# Side-chain requirements of a nanobody directed at a Thermogladius DUF86 protein

The target is a DUF86 domain-containing protein from Thermogladius: MSSLSLEDMLTSLKKLVDDFEEIIDFAKGIRYASDRKLIKGFIQRLSNALDKTSWLLEEYGKATTGDPLMLKYIQTYHAYLTMVTIPYLKDLLYEALFELEKKGFREECDDLRVLRDRISLFLKASVEV

The starting binder is a 120-residue nanobody (VHH): QVQLQESGGGLVQPGGSLRLSCAASGSSTPLNTMGWYRQDPGKGRELVALISLSGNPQYAGSVKGRFTISRDNAKNTVYLEMSSLKPEDTAVYYCNALLVRNYYDKTHFWGQGTQVTVSS

The two are predicted to dock like this:
Amino acid sequence: MSSLSLEDMLTSLKKLVDDFEEIIDFAKGIRYASDRKLIKGFIQRLSNALDKTSWLLEEYGKATTGDPLMLKYIQTYHAYLTMVTIPYLKDLLYEALFELEKKGFREECDDLRVLRDRISLFLKASVEV
Amino acid sequence: QVQLQESGGGLVQPGGSLRLSCAASGSSTPLNTMGWYRQDPGKGRELVALISLSGNPQYAGSVKGRFTISRDNAKNTVYLEMSSLKPEDTAVYYCNALLVRNYYDKTHFWGQGTQVTVSS
Repeated sequence: MSSLSLEDMLTSLKKLVDDFEEIIDFAKGIRYASDRKLIKGFIQRLSNALDKTSWLLEEYGKATTGDPLMLKYIQTYHAYLTMVTIPYLKDLLYEALFELEKKGFREECDDLRVLRDRISLFLKASVEV
Repeated sequence: QVQLQESGGGLVQPGGSLRLSCAASGSSTPLNTMGWYRQDPGKGRELVALISLSGNPQYAGSVKGRFTISRDNAKNTVYLEMSSLKPEDTAVYYCNALLVRNYYDKTHFWGQGTQVTVSS
């Protein structure tokens, strides 16, 4: 579909950062979860946010011209998302997977590994072993 | 509305090659991220490869260097070229495509799967 307006892109990036901040708060507690329903809820929220990330990063990469001030704000939110927010979430997921595997949440951990691997796409798809 | 049809699976000896295709129909616009996942019976689904609308590929570590993902946006088709196949690659391979219309409107589509069996 056609590119987003700069205003819609900025608005969408702001919303995505807010969504990830909520997900990060959720992620800090998920390693202590004993309720499968709570873990599945986290997976759904993260999956939805990663879908939006995939879309917005693709739109961002289409690089268009426009108001320089608007472009600067867009670049700032993009940098915060990709260099601060998402890398921190990746670390929290590694911690959560380590603890949840011990508790026997096999299906949920399989789903979380898929999402962790998707996050690696936004960080140049390098998966540290 | 959008339908994904996989093809190209089959039985192959270790070290062999296969090419999977997944054609999307029912969309008037190119799909966003497309990719391949795989699953053995009784095991979790595993990401194999993804490709963005602009053609940037990404691979799981277990297939990097052996598999190549590509897409033809005019045909809404994604391909997975698999070489140096191992018994561990045996699985049902599922095509996935993401369509996003706006921040609040997105849909994933899944194919029915195609079996790949690597056995001597």

Residues are numbered sequentially along each chain, without an antibody numbering scheme. The site is largely helical. In the binder's CDR3, Val100 and Tyr103 lie against target Trp55, while Lys106 and His108 engage target Asp51. CDR2 meets target Glu58 and Leu121, and the framework reaches target Asp110, Val114 and Asp117.

All structures and binding effects described here are computed, and none is measured. Each mutant is made from and compared with the parent sequence, the best design up to that point.

## 1. Thr33Gln

Predicted binding of the target deteriorates sharply after Thr33Gln. In the parent, this CDR1 threonine only grazes target Ser54. Glutamine is longer and lacks the β-branch, so it may fit the base of the loop poorly, but the mutant cannot be placed reliably on the target and so faint a contact does not explain the loss. Thr33 is retained.

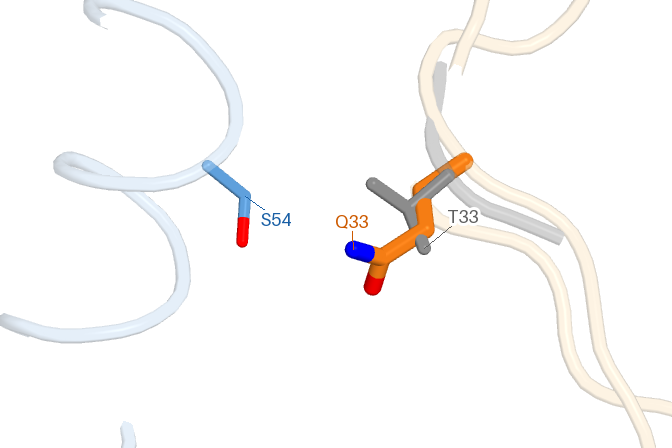
Thr33Gln beside target Ser54, with the old side chain in gray, the new one in orange and the target in blue. In every panel, a dashed line is a polar contact in that particular model; the discussion ignores those that don't recur across predictions.

## 2. Gln58Ile, Asn102Asp and Tyr104Asn

Binding after Gln58Ile, Asn102Asp and Tyr104Asn is predicted to be weaker. In the parent, Gln58 rests on target Leu121, Asn102 brushes target Trp55, and Tyr104 lies against target Lys15 and hydrogen-bonds to it. Losing the tyrosine's ring and reach is a plausible cost, although the edits are not separated and the mutant's pose is uncertain. The parent sequence stands.

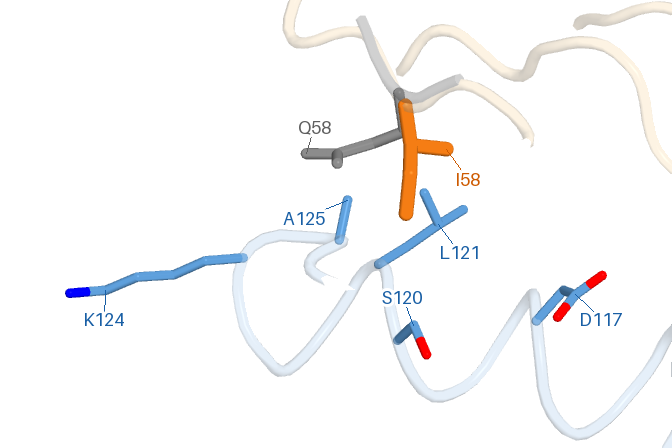
Gln58Ile with target Asp117, Ser120, Leu121, Lys124 and Ala125.

## 3. Asn56Ile

Predicted binding to the target is reduced after Asn56Ile. The binder's Asn56, in CDR2, has no stable partner in this parent, and no dependable complex emerges for the mutant. The contacts therefore leave the result unexplained, and the edit is set aside.

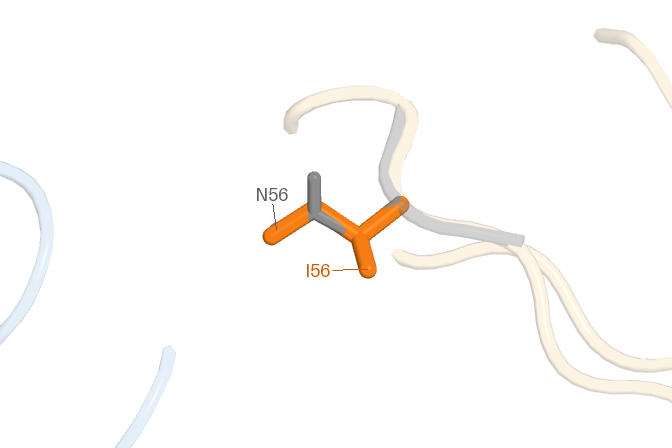
Asn56Ile, with no target residue near enough to be drawn.

## 4. Gln58Ile, Asn102Asp and Lys106Ser

Together, Gln58Ile, Asn102Asp and Lys106Ser are a large gain for predicted binding. Where Gln58 of CDR2 meets only target Leu121, isoleucine also reaches target Ser120 and Lys124. Its hydrocarbon side chain suits both a leucine and the aliphatic stem of a lysine. In CDR3, Asp102 remains at the edge of target Trp55. Binder Lys106 gives up its contacts with target Asn48 and its salt bridge to target Asp51, with the smaller serine hydrogen-bonding to that aspartate instead. CDR1 also engages, placing Pro30 on target Met1 and Asn32 on target Ser54.

Mutant 2 shares the first two edits, so the contrast suggests a benefit from introducing Ser106, keeping Tyr104, or both. All three edits enter the parent sequence.

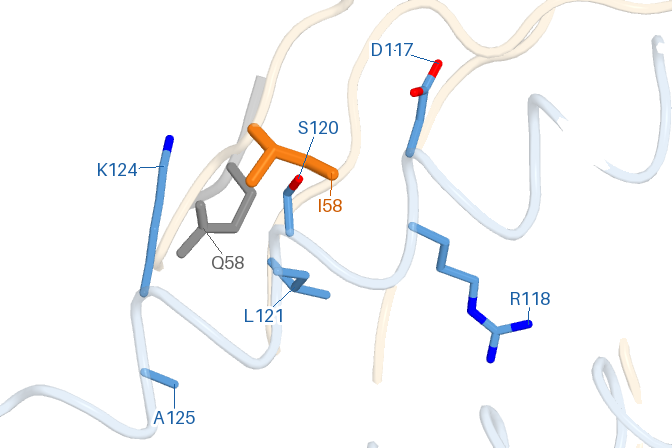
Gln58Ile among target Asp117, Arg118, Ser120, Leu121, Lys124 and Ala125.

## 5. Leu50Asn

Relative to the parent sequence, Leu50Asn is predicted to disfavor complex formation. Leu50 of CDR2 lies against target Arg118, whereas the polar asparagine finds no lasting partner. The contacts of binder Pro30 and Asn32 disappear, as does that between framework Tyr37 and target Val114. This suggests that nonpolar bulk here helps seat the wider interface, and the leucine stays.

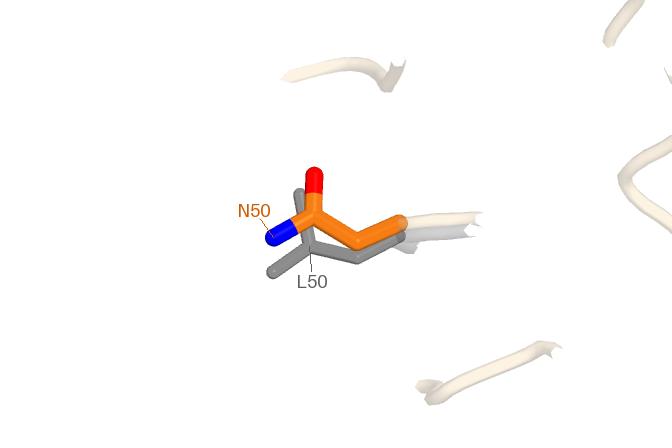
Leu50Asn, with no target residue within drawing distance.

## 6. Thr29Leu, Ile58Met and Tyr103Phe

Modelled binding deteriorates greatly after Thr29Leu, Ile58Met and Tyr103Phe. The parent's Tyr103 sits among target Ser12, Lys15, Leu16, Lys52, Trp55 and Leu56, hydrogen-bonding to target Asp19 and the Leu16 backbone. Phenylalanine keeps the ring but lacks the hydrogen-bonding hydroxyl. The other edits, however, alter binder Thr29 against target Met1 and binder Ile58 against the patch around target Leu121. No trustworthy pose results and no single edit can be blamed. All are discarded.

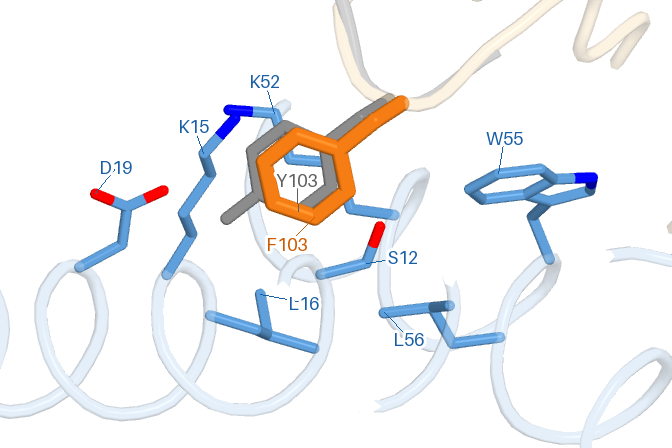
Tyr103Phe among target Ser12, Lys15, Leu16, Asp19, Lys52, Trp55 and Leu56.

## 7. Thr29Trp, Asn32Gln and Tyr103Trp

Binding after Thr29Trp, Asn32Gln and Tyr103Trp is computed to be weaker. Binder Trp103 keeps most of the tyrosine's neighbors but loses target Leu56 and both hydrogen bonds, so the larger ring appears to be only a partial substitute. CDR1 loosens as well: neither Trp29 nor Pro30 holds target Met1, and Gln32 merely skims target Ser54, Trp55 and Glu58. Either loop could account for the loss, and the parent is unchanged.

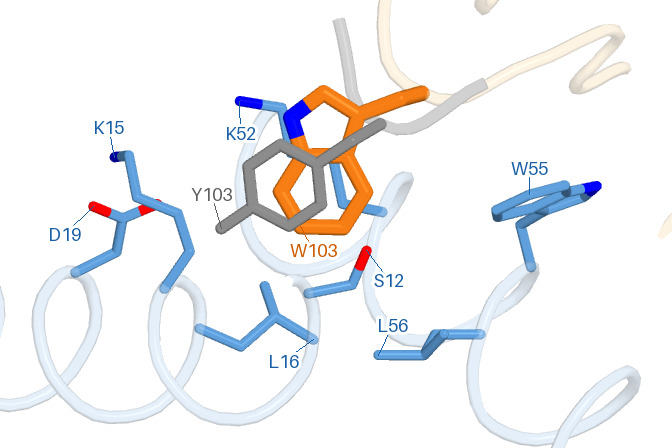
Tyr103Trp among target Ser12, Lys15, Leu16, Asp19, Lys52, Trp55 and Leu56.

## 8. Ile58Gln, Asp102Asn and Ser106Met

Expected binding to the target is much reduced after Ile58Gln, Asp102Asn and Ser106Met. Two edits restore starting residues, removing the isoleucine that spans target Ser120, Leu121 and Lys124. The third replaces the serine bonded to target Asp51 with a longer, nonpolar side chain ill suited to a carboxylate. Both losses may contribute, but the mutant's placement is unresolved, and it is not carried forward.

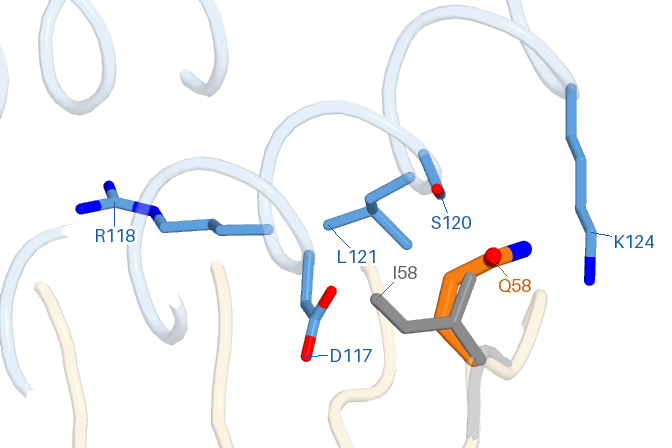
Ile58Gln with target Asp117, Arg118, Ser120, Leu121 and Lys124.

## 9. Val100Ile

Val100Ile is approximately binding-neutral in the prediction. The larger CDR3 side chain keeps target Trp55 and adds target Lys52, and the binder shifts. Its Ile58 gains target Asp117 and Arg118, and its Lys64 forms a salt bridge with that aspartate, while its Pro30, Asn32 and Tyr37 lose contacts. Gains and losses seem to cancel, and Val100 remains.

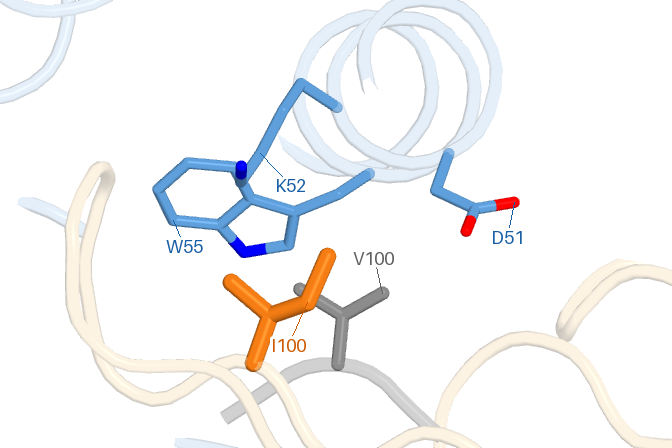
Val100Ile beside target Asp51, Lys52 and Trp55.

## 10. Pro57Glu

Relative to the parent sequence, Pro57Glu seems to leave modelled complex formation essentially unaffected. The CDR2 proline is only marginally in contact with target Lys124, and glutamate is similarly peripheral to target Leu121 and Lys124. No salt bridge appears despite the nearby opposite charge. Pro57 is kept.

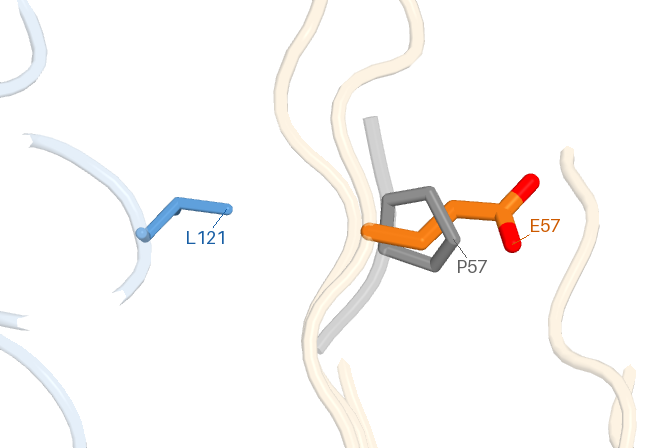
Pro57Glu near target Leu121.

## 11. His108Gln

Predicted binding of the target deteriorates after His108Gln. Both CDR3 side chains touch target Asp51 and hydrogen-bond to it, so the local contacts do not explain the difference. The losses occur elsewhere, with binder Pro30, Asn32 and Ile58 releasing target Met1, Ser54 and Ser120, respectively. The rigid imidazole may orient the binder better than a flexible amide does. His108 is retained.

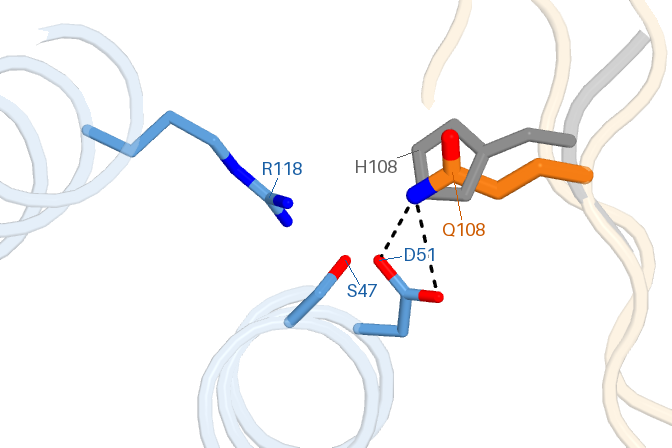
His108Gln with target Ser47, Asp51 and Arg118.

## 12. Pro30Asp, Asn32Ala and Val100Ala

Binding after Pro30Asp, Asn32Ala and Val100Ala is predicted to be far weaker. In the parent, these residues lie against target Met1, Ser54 and Trp55, respectively. The edits introduce a charge where a methionine is the partner and shorten two contacting side chains. A cumulative loss of packing is plausible, though there is no reliable complex to confirm it. The parent stands.

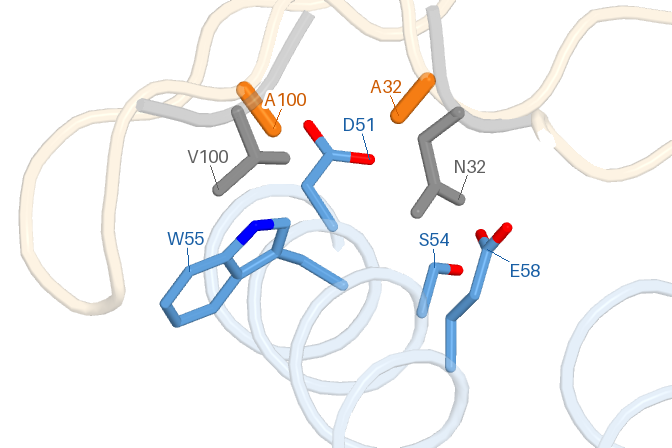
Asn32Ala and Val100Ala with target Asp51, Ser54, Trp55 and Glu58.

## 13. Asn56Ile

Predicted binding to the target is improved after Asn56Ile in the present parent. The asparagine only brushes target Leu121 and Ala125, whereas isoleucine settles against target Lys124, Ala125 and Glu128, probably using the alanine methyl and the aliphatic parts of the charged residues. The backbone of binder Pro57 now hydrogen-bonds to target Lys124, and target Asp117 gains a hydrogen bond from binder Tyr37 and contact with binder Leu50. These gains apparently outweigh the lost contacts of binder Pro30 and Asn32 and the lost hydrogen bond from binder Ser54 to target Glu58.

The same edit is unfavorable in mutant 3, so its value depends on the edits of mutant 4, perhaps because neighboring Ile58 brings CDR2 against this helix. Ile56 joins the parent sequence.

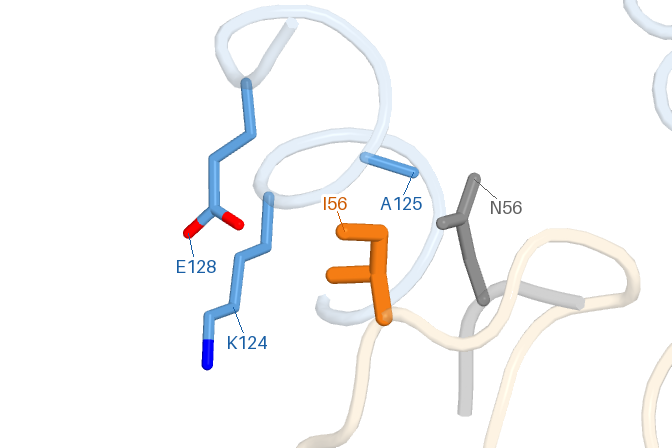
Asn56Ile with target Lys124, Ala125 and Glu128.

## 14. Asp102Asn

Asp102Asn is computed to be roughly binding-neutral. Either CDR3 residue rests on target Trp55, although binder Tyr104 loses contact with target Lys52 in the mutant. Because the two side chains are nearly the same shape, the result suggests that the negative charge matters little in this background. Asp102 stays.

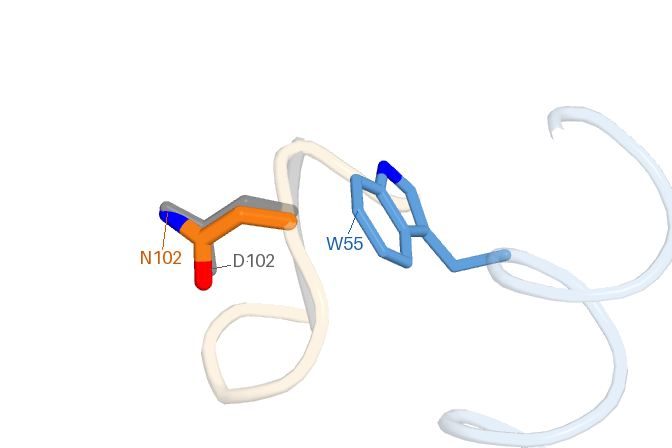
Asp102Asn beside target Trp55.

## 15. Val100Arg, Asp102Val and Tyr103His

Relative to the parent sequence, Val100Arg, Asp102Val and Tyr103His are predicted to strongly disfavor complex formation. All three parent residues touch target Trp55, and the tyrosine also meets target Ser12 and Lys52. Arginine brings bulk and positive charge near that lysine, while histidine offers a smaller, more polar ring. Together the edits may dismantle the packing around the tryptophan, but the mutant's pose is undetermined. None is kept.

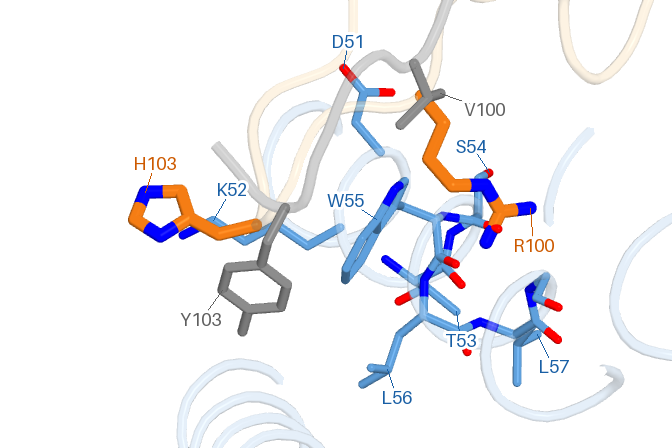
Tyr103His and Val100Arg along target residues Asp51 to Glu58, including Lys52 and Trp55.

## 16. Ser52Gly, Pro57Tyr and Tyr103Asn

Modelled binding deteriorates severely after Ser52Gly, Pro57Tyr and Tyr103Asn. In the parent, Ser52 touches target Leu121 and the Pro57 backbone bonds to target Lys124. Adding a glycine and removing a proline could loosen CDR2, while Tyr103Asn takes an aromatic ring away from target Trp55. These effects cannot be separated, and no credible complex is obtained. The parent is unchanged.

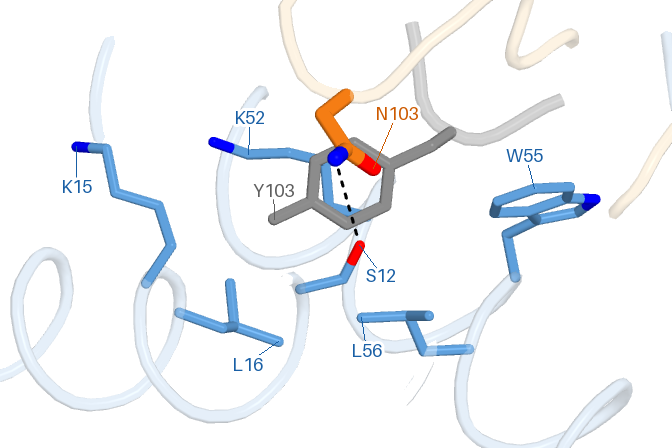
Tyr103Asn among target Ser12, Lys15, Leu16, Lys52, Trp55 and Leu56.

## 17. Ser52Tyr

Binding after Ser52Tyr is expected to be much weaker. The small CDR2 serine fits against target Leu121, whereas tyrosine reaches target Ser54 and Phe122 and the binder moves. Binder Leu47, Ile58 and Leu98 gain contacts, but binder Thr33 leaves target Leu121, and framework Tyr37 loses both target Val114 and its hydrogen bond to target Asp117. The ring is probably too large for the parent's arrangement, and Ser52 is retained.

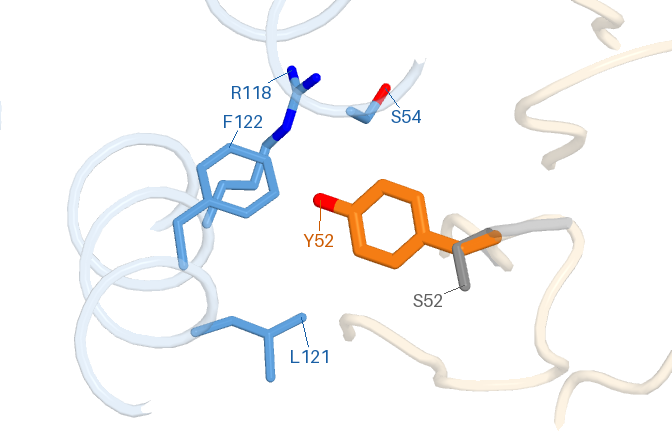
Ser52Tyr with target Ser54, Arg118, Leu121 and Phe122.

## 18. Leu53Ile

Predicted binding to the target is about unchanged after Leu53Ile. The CDR2 leucine lies against target Glu58, which its isomer scarcely reaches. This contact between a nonpolar and an acidic residue thus appears to contribute little. Leu53 remains.

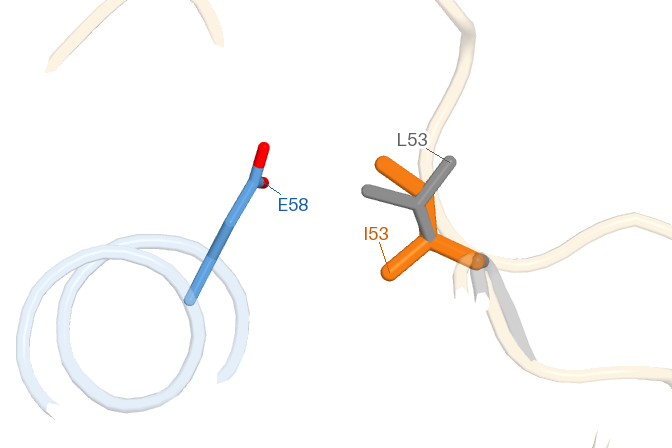
Leu53Ile beside target Glu58.

## The resulting design and the preferences of the site

The best design is mutant 13, which carries Asn56Ile, Gln58Ile, Asn102Asp and Lys106Ser: QVQLQESGGGLVQPGGSLRLSCAASGSSTPLNTMGWYRQDPGKGRELVALISLSGIPIYAGSVKGRFTISRDNAKNTVYLEMSSLKPEDTAVYYCNALLVRDYYDSTHFWGQGTQVTVSS

It is predicted to bind far better than the starting nanobody, and its interface is modelled with confidence.

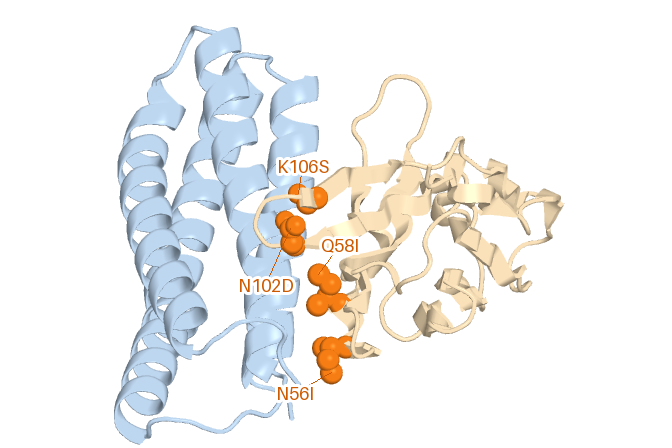
The whole final complex, with the target in pale blue, the binder in pale orange and the side chains that differ from the start as orange spheres.

Along the target surface from Leu121 to Glu128, the predictions favor branched, nonpolar side chains at binder positions 56 and 58, although Ile56 helps only in the background containing Ile58, Asp102 and Ser106. Nearby, they favor leucine at binder position 50 and small residues at 33 and 52. The framework extends this face, with Tyr37 meeting target Val114 and Asp117 and Arg45 pairing with target Asp111, though neither is tested by an edit.

In CDR3, the predictions favor valine or isoleucine at position 100 and tyrosine at 103 against target Trp55, with Ser106 and His108 as hydrogen-bonding partners for target Asp51. Every mutant lacking Tyr103 fares worse, but the evidence for it, as for Tyr104 and Ser106, comes only from combined edits. Binder positions 53, 57 and 102 tolerate the single edits tried.

The predictions argue against a bulky ring at binder position 52, glutamine at 33 or 108, asparagine at 50, and combinations that strip the packing from target Trp55.